Biochemist: The target is acetyl-CoA carboxylase from Lacticaseibacillus.

Target sequence: MDKIELSKYSQVIYARAQELFTKHRNTRYWLTVVNERYDQQFNFFFNIVPRGQRHKSIPLHTLERYSLPLLERTVAELRSVLPVTYEFVGFTGMTWPESGRVIQYRREFDE

Starting minibinder: MPTKAELKRALEDLVEYIAEKIESRSGDRESLETLLIFARGLLFRAIQRGALTDREREDIQERIDEILDAIR

The two are predicted to dock like this:
Amino acid sequence: MDKIELSKYSQVIYARAQELFTKHRNTRYWLTVVNERYDQQFNFFFNIVPRGQRHKSIPLHTLERYSLPLLERTVAELRSVLPVTYEFVGFTGMTWPESGRVIQYRREFDE
Amino acid sequence: MPTKAELKRALEDLVEYIAEKIESRSGDRESLETLLIFARGLLFRAIQRGALTDREREDIQERIDEILDAIR
């Protein structure tokens, strides 16, 4: 039976996230993509928050190319195998190039 | 290309600069957000370059997490 095959871009992120995604009860897990515009990088962080404990934001991987179409495809693949919330930081006013949807962004300082 | 030591120092200095500005309630929030995003990128570069021991990485990650908690 064929499995859903991940691109090489998604495989490295998935593998690293799986090492951290231990699925402990009373622990929240989610993924953050940060758009670093100065050095032109899309940086993936994995977040772990055990109940009543401090949030940990663990660096996973920098996408191999600074390409919004590549990011969109990579995130779509990851959503199919890593069922956590996806948060986007540094994407204010940006739109996904293939779907045309506005990127749901989060500002670090607006809370 | 910065050396490992230069990269580590740049990262540590930037993180403390951001922390000081937040603690003193000074600086432009948009600029500080941009710097924080950049600092988290430097962390990636430092890890990829092998510029940090496990303890140093954990300490810097914890300091960044404290900053993130303080601004939320």
């Amino acid at each position: 039976m064929d499995k859903i095959e991940l691109s090489k871009y998604s495989q490295v992120i998935y593998a690293r996230a799986q090492e951290l995604f231990t699925k402990h009860r009373n622990t929240r897990y989610w993924l953050t993509v940060v758009n670093e515009r100065y050095d032109q990088q899309f940086n993936f962080f994995f977040n772990i928050v055990p109940r009543g404990q401090r949030h940990k934001s663990i660096p996973l991987h920098t996408l191999e190319r600074y390409s919004l179409p590549l990011l969109e495809r990579t995130v779509a693949e990851l959503r199919s195998v890593l069922p956590v919330t996806y948060e986007f930081v540094g994407f204010t006013g940006m739109t996904w190039p293939e779907s045309g949807r506005v990127i749901q962004y989060r500002r670090e300082f607006d809370e | 290309m910065p050396t490992k030591a230069e990269l580590k120092r740049a990262l540590e200095d930037l993180v403390e600069y951001i922390a000081e500005k937040i603690e003193s309630r000074s600086g432009d929030r948009e600029s500080l957000e941009t710097l924080l995003i950049f600092a988290r990128g430097l962390l990636f570069r430092a890890i990829q370059r092998g510029a940090l021991t496990d303890r140093e990485r954990e300490d810097i990650q914890e300091r960044i997490d404290e900053i993130l908690d303080a601004i939320r």

Structural biologist: All the structures and binding outcomes here are computed predictions, not measurements.

Biochemist: Is the binder predicted to bind better with I37L, F38V and L68I?

Structural biologist: No, far worse. Originally, binder Ile37 rests against target Val34, Glu36 and Val89, binder Phe38 against target Glu36 and Tyr38, and binder Leu68 grazes target Glu108. The mutant has no reliable pose, perhaps because the new shapes spoil that fit.

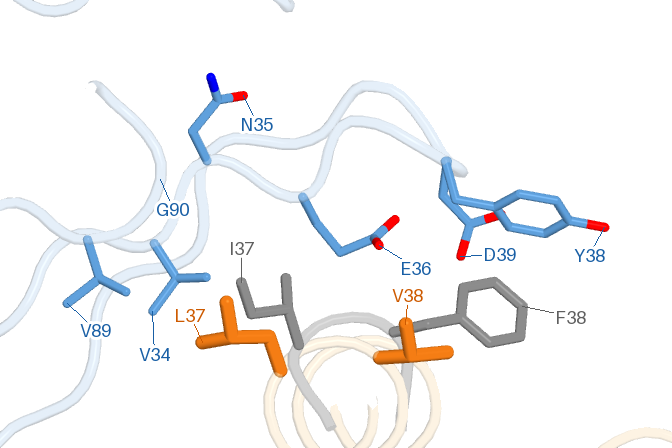
I37L and F38V near target Val34, Glu36 and Tyr38, with old side chains gray, new ones orange and target residues blue. Dashes in these pictures mark polar contacts in a single prediction; a bond that most other predictions lack is treated as absent in the text.

Biochemist: Characterise the effect of R40K, L43V and D65I.

Structural biologist: Very unfavourable: predicted binding suffers badly, with no dependable pose. Binder Arg40 and Asp65 normally hydrogen-bond to target Ser57, while binder Leu43 brushes target Pro59. Isoleucine's side chain cannot hydrogen-bond, and lysine may not match arginine's reach.

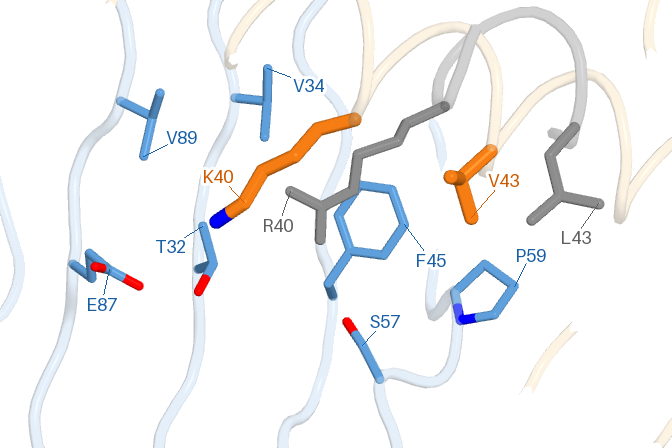
R40K and L43V near target Phe45, Ser57 and Pro59.

Biochemist: Does the R29I, G41T mutant lose affinity?

Structural biologist: Yes, much predicted affinity is lost, and its placement is uncertain. Binder Arg29 starts against target Phe109, and binder Gly41 just reaches target Gln41 and Asn43, where threonine might crowd the interface.

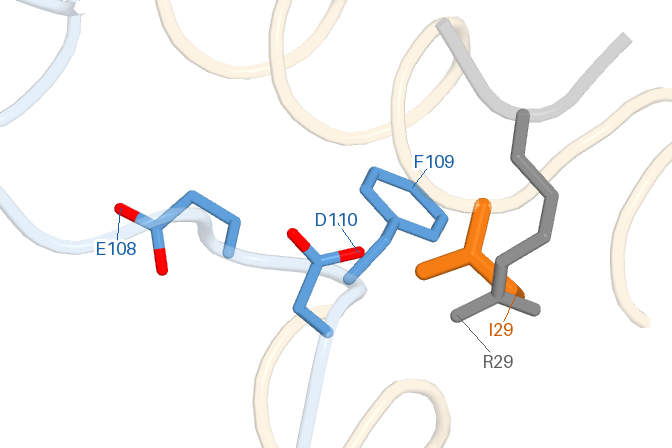
R29I, overlaid on the earlier pose, near target Glu108 and Phe109.

Biochemist: How should F38R, R45D and D65S rank against the running best?

Structural biologist: Below it in predicted binding. Binder Arg38 trades packing for a salt bridge to target Asp39. Binder Asp45 keeps the hydrogen bond to target Gln41 but sits near that same aspartate, probably repelling it. Binder Ser65 bonds to the target's backbone, and some contacts with target Glu108 and Phe109 disappear.

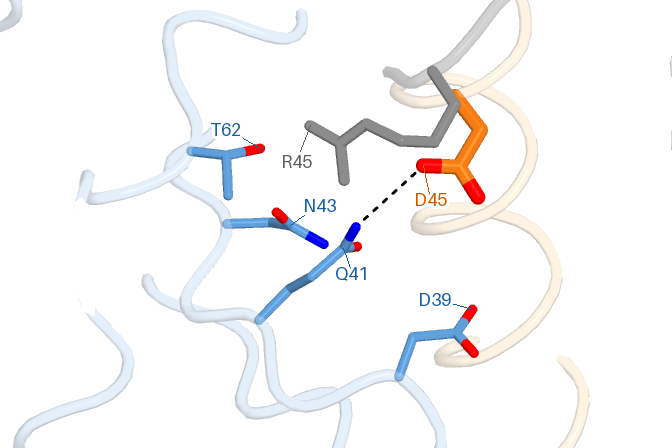
R45D near target Asp39 and Gln41.

Biochemist: Tell me whether I22F, R29Q and L32F leave binding better or worse.

Structural biologist: Far worse, by prediction. All three original binder residues lean on target Phe109. Two added rings may overfill that cluster, though no trustworthy pose confirms it.

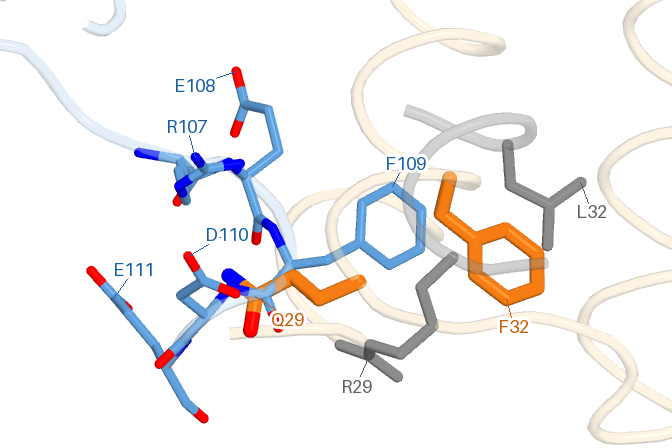
R29Q and L32F, overlaid on the earlier pose, near target Phe109.

Biochemist: Does it bind better with R40I, F44L and L68Q?

Structural biologist: No, it is predicted to be far worse, without a clear pose. Isoleucine cannot reproduce binder Arg40's bonds to target Ser57 and Glu108. Binder Phe44, which covers a patch including target Phe45 and Pro59, and the peripheral Leu68 change too, so the cause is unresolved.

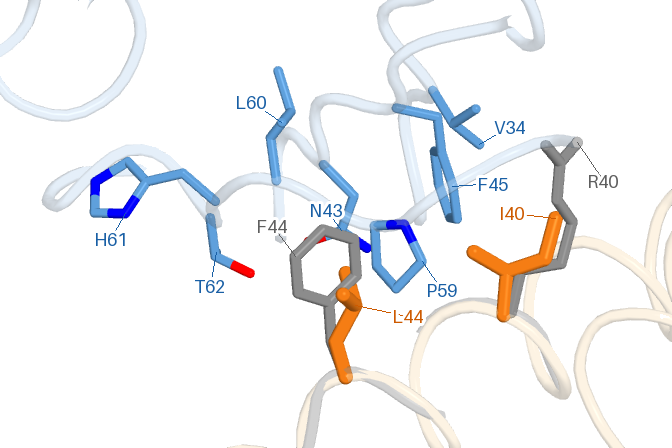
F44L and R40I, overlaid on the earlier pose, near target Phe45 and Pro59.

Biochemist: What is the effect of L36Y, R40F, D65Q and I71M?

Structural biologist: Unfavourable: modelled binding suffers. The pose shifts, with binder Tyr36 and Phe40 reaching target Val89 and binder Gln65 meeting target His55. However, binder positions 40 and 65 lose their hydrogen bonds to target Ser57, and position 71 leaves target Phe109. The extra packing apparently fails to compensate.

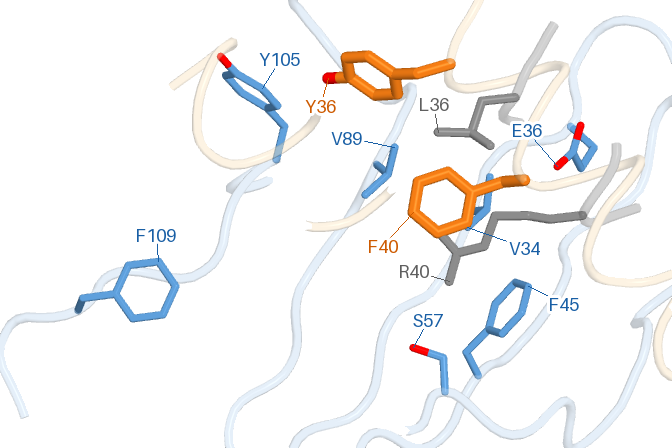
R40F and L36Y near target Val34, Phe45 and Val89.

Biochemist: Do L32F, E33D, E66A and D69Y cost affinity?

Structural biologist: Yes, the predicted loss is large, and no convincing pose emerges. In the running best, binder Leu32 and Glu33 contact target Phe109, while binder Asp69 pairs with target Arg54 and binder Glu66 lies nearby. Removing both acids beside that arginine plausibly contributes.

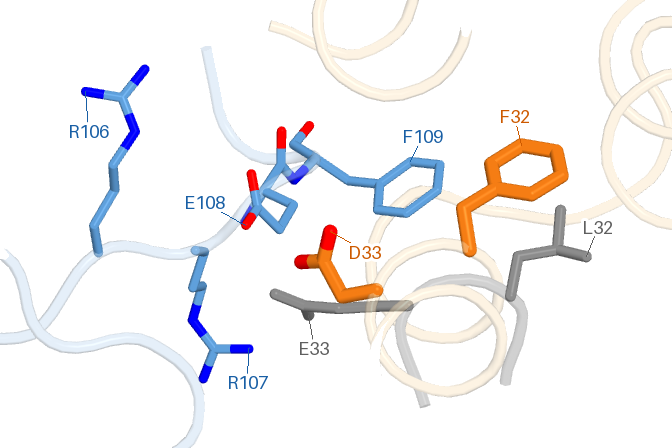
E33D and L32F, overlaid on the earlier pose, near target Glu108 and Phe109.

Biochemist: Where does the E33D, G41L mutant rank?

Structural biologist: Far below the running best in predicted binding, with its pose unsettled. Aspartate may be too short to keep binder Glu33's hydrogen bond to the backbone of target Glu108, or leucine too bulky to replace binder Gly41.

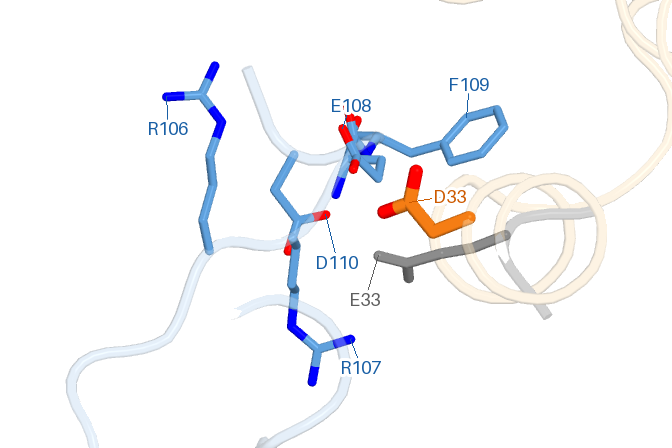
E33D, overlaid on the earlier pose, near target Glu108 and Phe109.

Biochemist: Is binding better or worse with R45K, E66D and L68I?

Structural biologist: Better, as modelled, so this becomes the running best. Binder Lys45 swaps a hydrogen bond to target Gln41 for a salt bridge to target Asp39. Binder Asp66 now pairs with target Arg54, while binder Ile68 only skims the surface. The charge pairs may outweigh contacts lost around target Glu108 and Phe109.

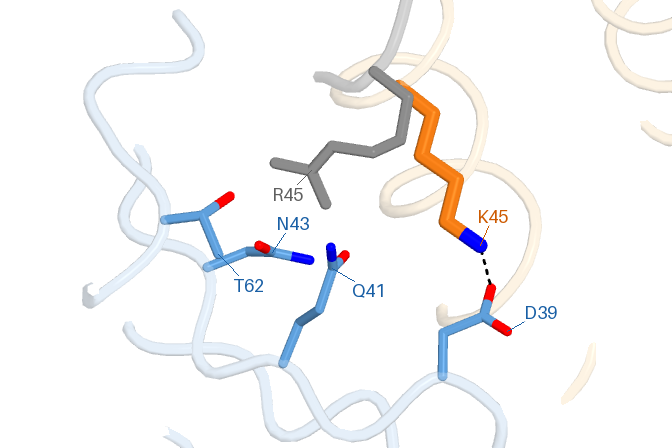
R45K near target Asp39 and Gln41.

Biochemist: Does that design bind better with E62I, D65N, D69Y and R72H?

Structural biologist: No, the prediction is far worse, with no reliable pose. Binder Glu62's salt bridge to target Arg54 becomes impossible, and binder Asp65, beside target His55, Lys56 and Ser57, loses its charge. Binder positions 69 and 72 make little contact beforehand. Stripping three acids from near this basic stretch may be too much.

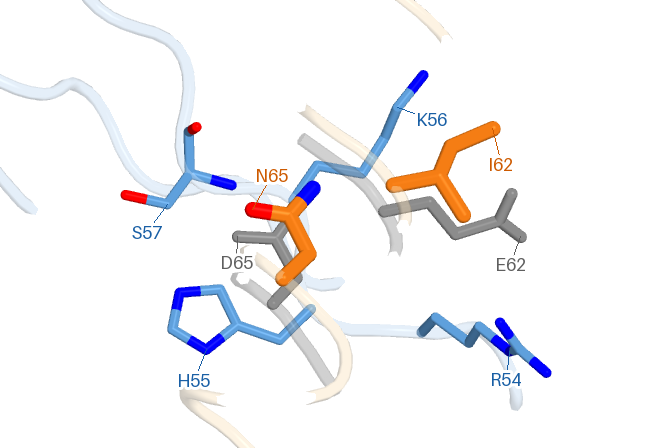
D65N and E62I near target Arg54, His55, Lys56 and Ser57.

Biochemist: Characterise the effect of R29V and E33L.

Structural biologist: Strongly unfavourable for predicted binding. Binder Arg29 and Glu33 both lie against target Phe109, the arginine also bonding to its backbone. Their nonpolar replacements hardly engage the target, and binder Ile71 loses that phenylalanine too, suggesting this edge loosens.

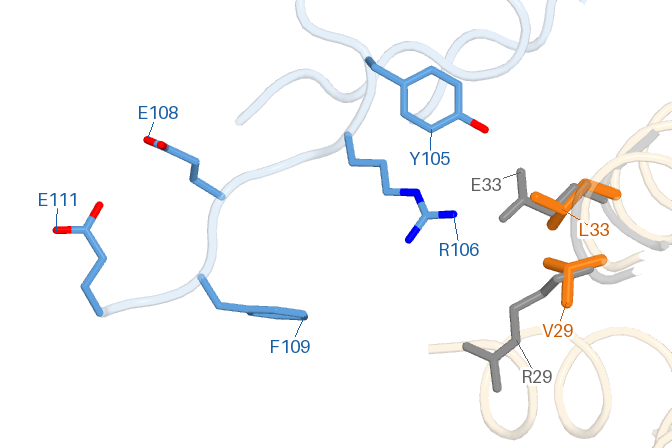
E33L and R29V near target Arg106 and Phe109.

Biochemist: Does the E62Y, D69E mutant lose affinity?

Structural biologist: No, it gains predicted affinity and becomes the running best. Binder Tyr62 gives up the salt bridge to target Arg54 but keeps the packing and backbone hydrogen bond. Binder Glu69 hydrogen-bonds to and rests on target His55, which the shorter aspartate scarcely reaches. Extra length may help, though neither mutation appears alone.

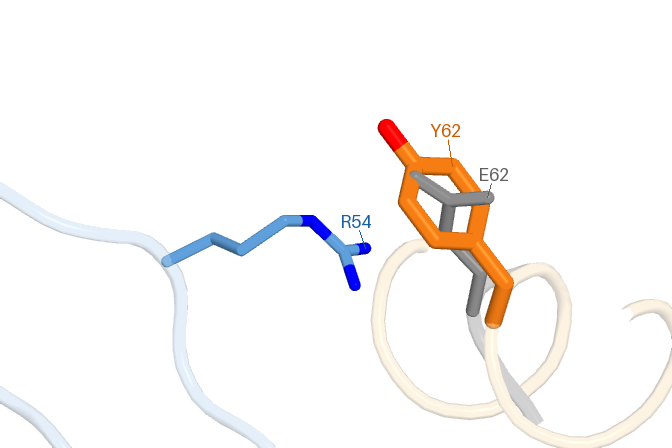
E62Y beside target Arg54.

Biochemist: How should E20R, R40Y and Y62R be ranked?

Structural biologist: Below the running best in computed binding. Binder Arg20 makes no lasting contact, and binder Arg62 loses target Arg54, possibly through repulsion. Binder Tyr40 lies against target Val34, Phe45 and Val89 but drops the hydrogen bond to target Ser57. The pose shifts, as in the mutant containing R40F.

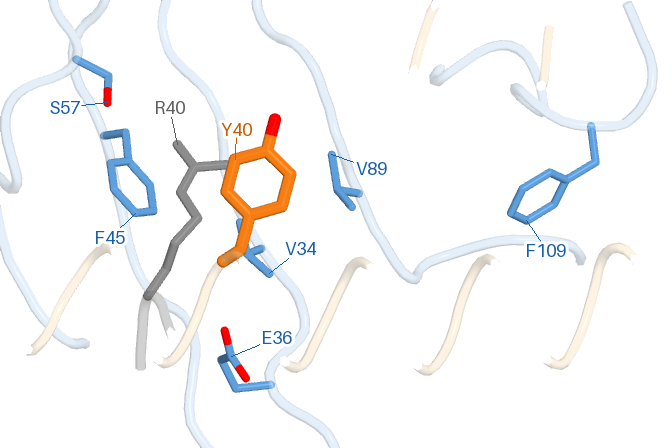
R40Y near target Val34, Phe45, Ser57 and Val89.

Biochemist: Do L43Y, F44Y, D65E and R72N leave binding better or worse?

Structural biologist: Far worse in the prediction, which yields no firm pose. Binder Leu43 and Phe44 sit by target Pro59, and binder Asp65 bonds to target Ser57, so enlarging all three may disturb the fit. Binder Arg72 has only glancing contacts to lose.

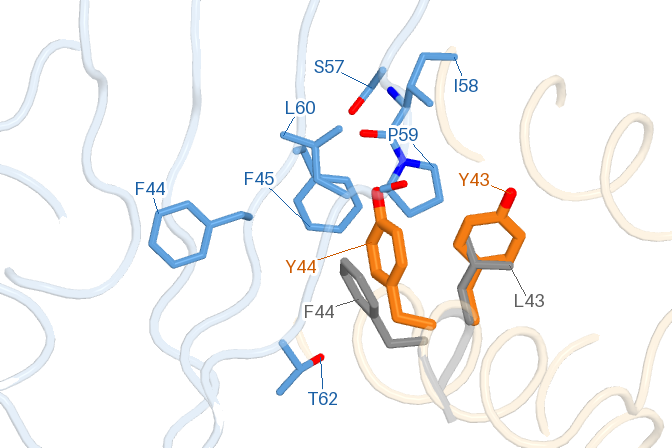
F44Y and L43Y, overlaid on the earlier pose, near target Phe45 and Pro59.

Biochemist: Does it bind better with G27A, E30D, F38R and F44V?

Structural biologist: Yes, predicted binding improves, and these mutations are kept. Binder Arg38 retains packing against target Tyr38 and adds salt bridges to target Glu36 and Asp39. F38R also occurs in a losing mutant with binder Asp45, so its value may depend on its neighbours. Binder Val44 covers less than phenylalanine but still meets target Asn43 and Phe45, and binder Gln48 gains a hydrogen bond to target Thr62. Binder positions 27 and 30 have no persistent contact before or after.

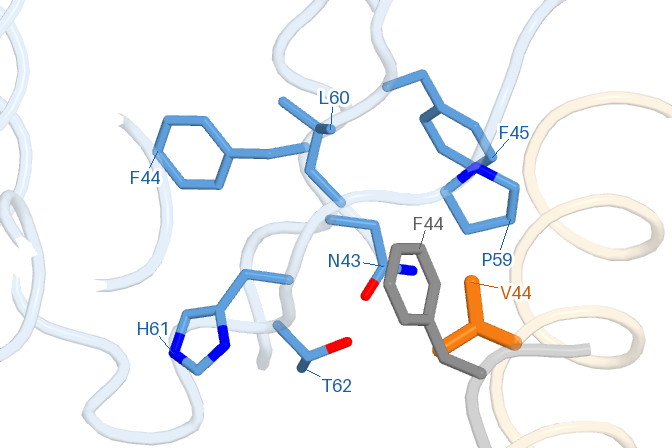
F44V near target Asn43, Phe45 and Pro59.

Biochemist: Which design is best overall?

Structural biologist: That one, which is predicted to bind far better than the start. It carries G27A, E30D, F38R, F44V, R45K, E62Y, E66D, L68I and D69E.

Final sequence: MPTKAELKRALEDLVEYIAEKIESRSADRDSLETLLIRARGLLVKAIQRGALTDREREDIQYRIDDIIEAIR

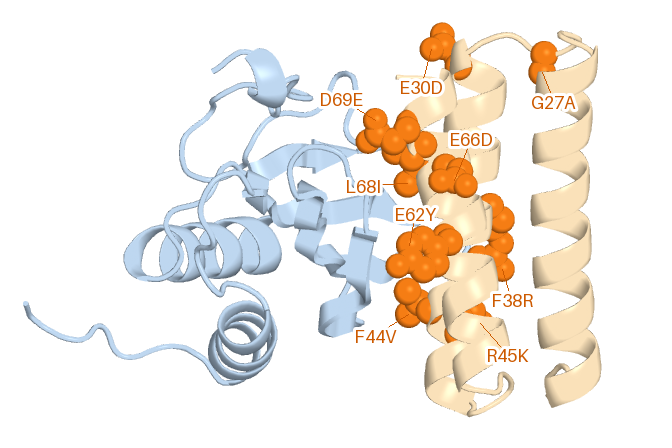
The final complex, with the target pale blue, the binder pale orange and changed side chains as orange spheres.

Biochemist: What does this target want from a binder?

Structural biologist: The predictions favour a nonpolar centre flanked by complementary charges. On the binder's second helix, Ile37 covers target Val34 and Val89, while binder Arg40 and a modest hydrophobe, Val44, meet target Phe45. Positive side chains at binder positions 38 and 45 suit the acidic patch of target Glu36 and Asp39.

On the third helix, they favour mostly acids facing the target's stretch from Arg54 to Ser57. Binder Asp65 bonds to the serine, Asp66 pairs with the arginine and Glu69 reaches the histidine, with Tyr62 adding packing against the arginine.

They argue against an acid at binder position 45, a positive charge at 62, or added bulk at 32 and 41. Every mutant replacing binder Arg29, Glu33, Ile37, Arg40 or Asp65 also fares worse. Because the mutations always come in groups, each of these preferences remains an inference.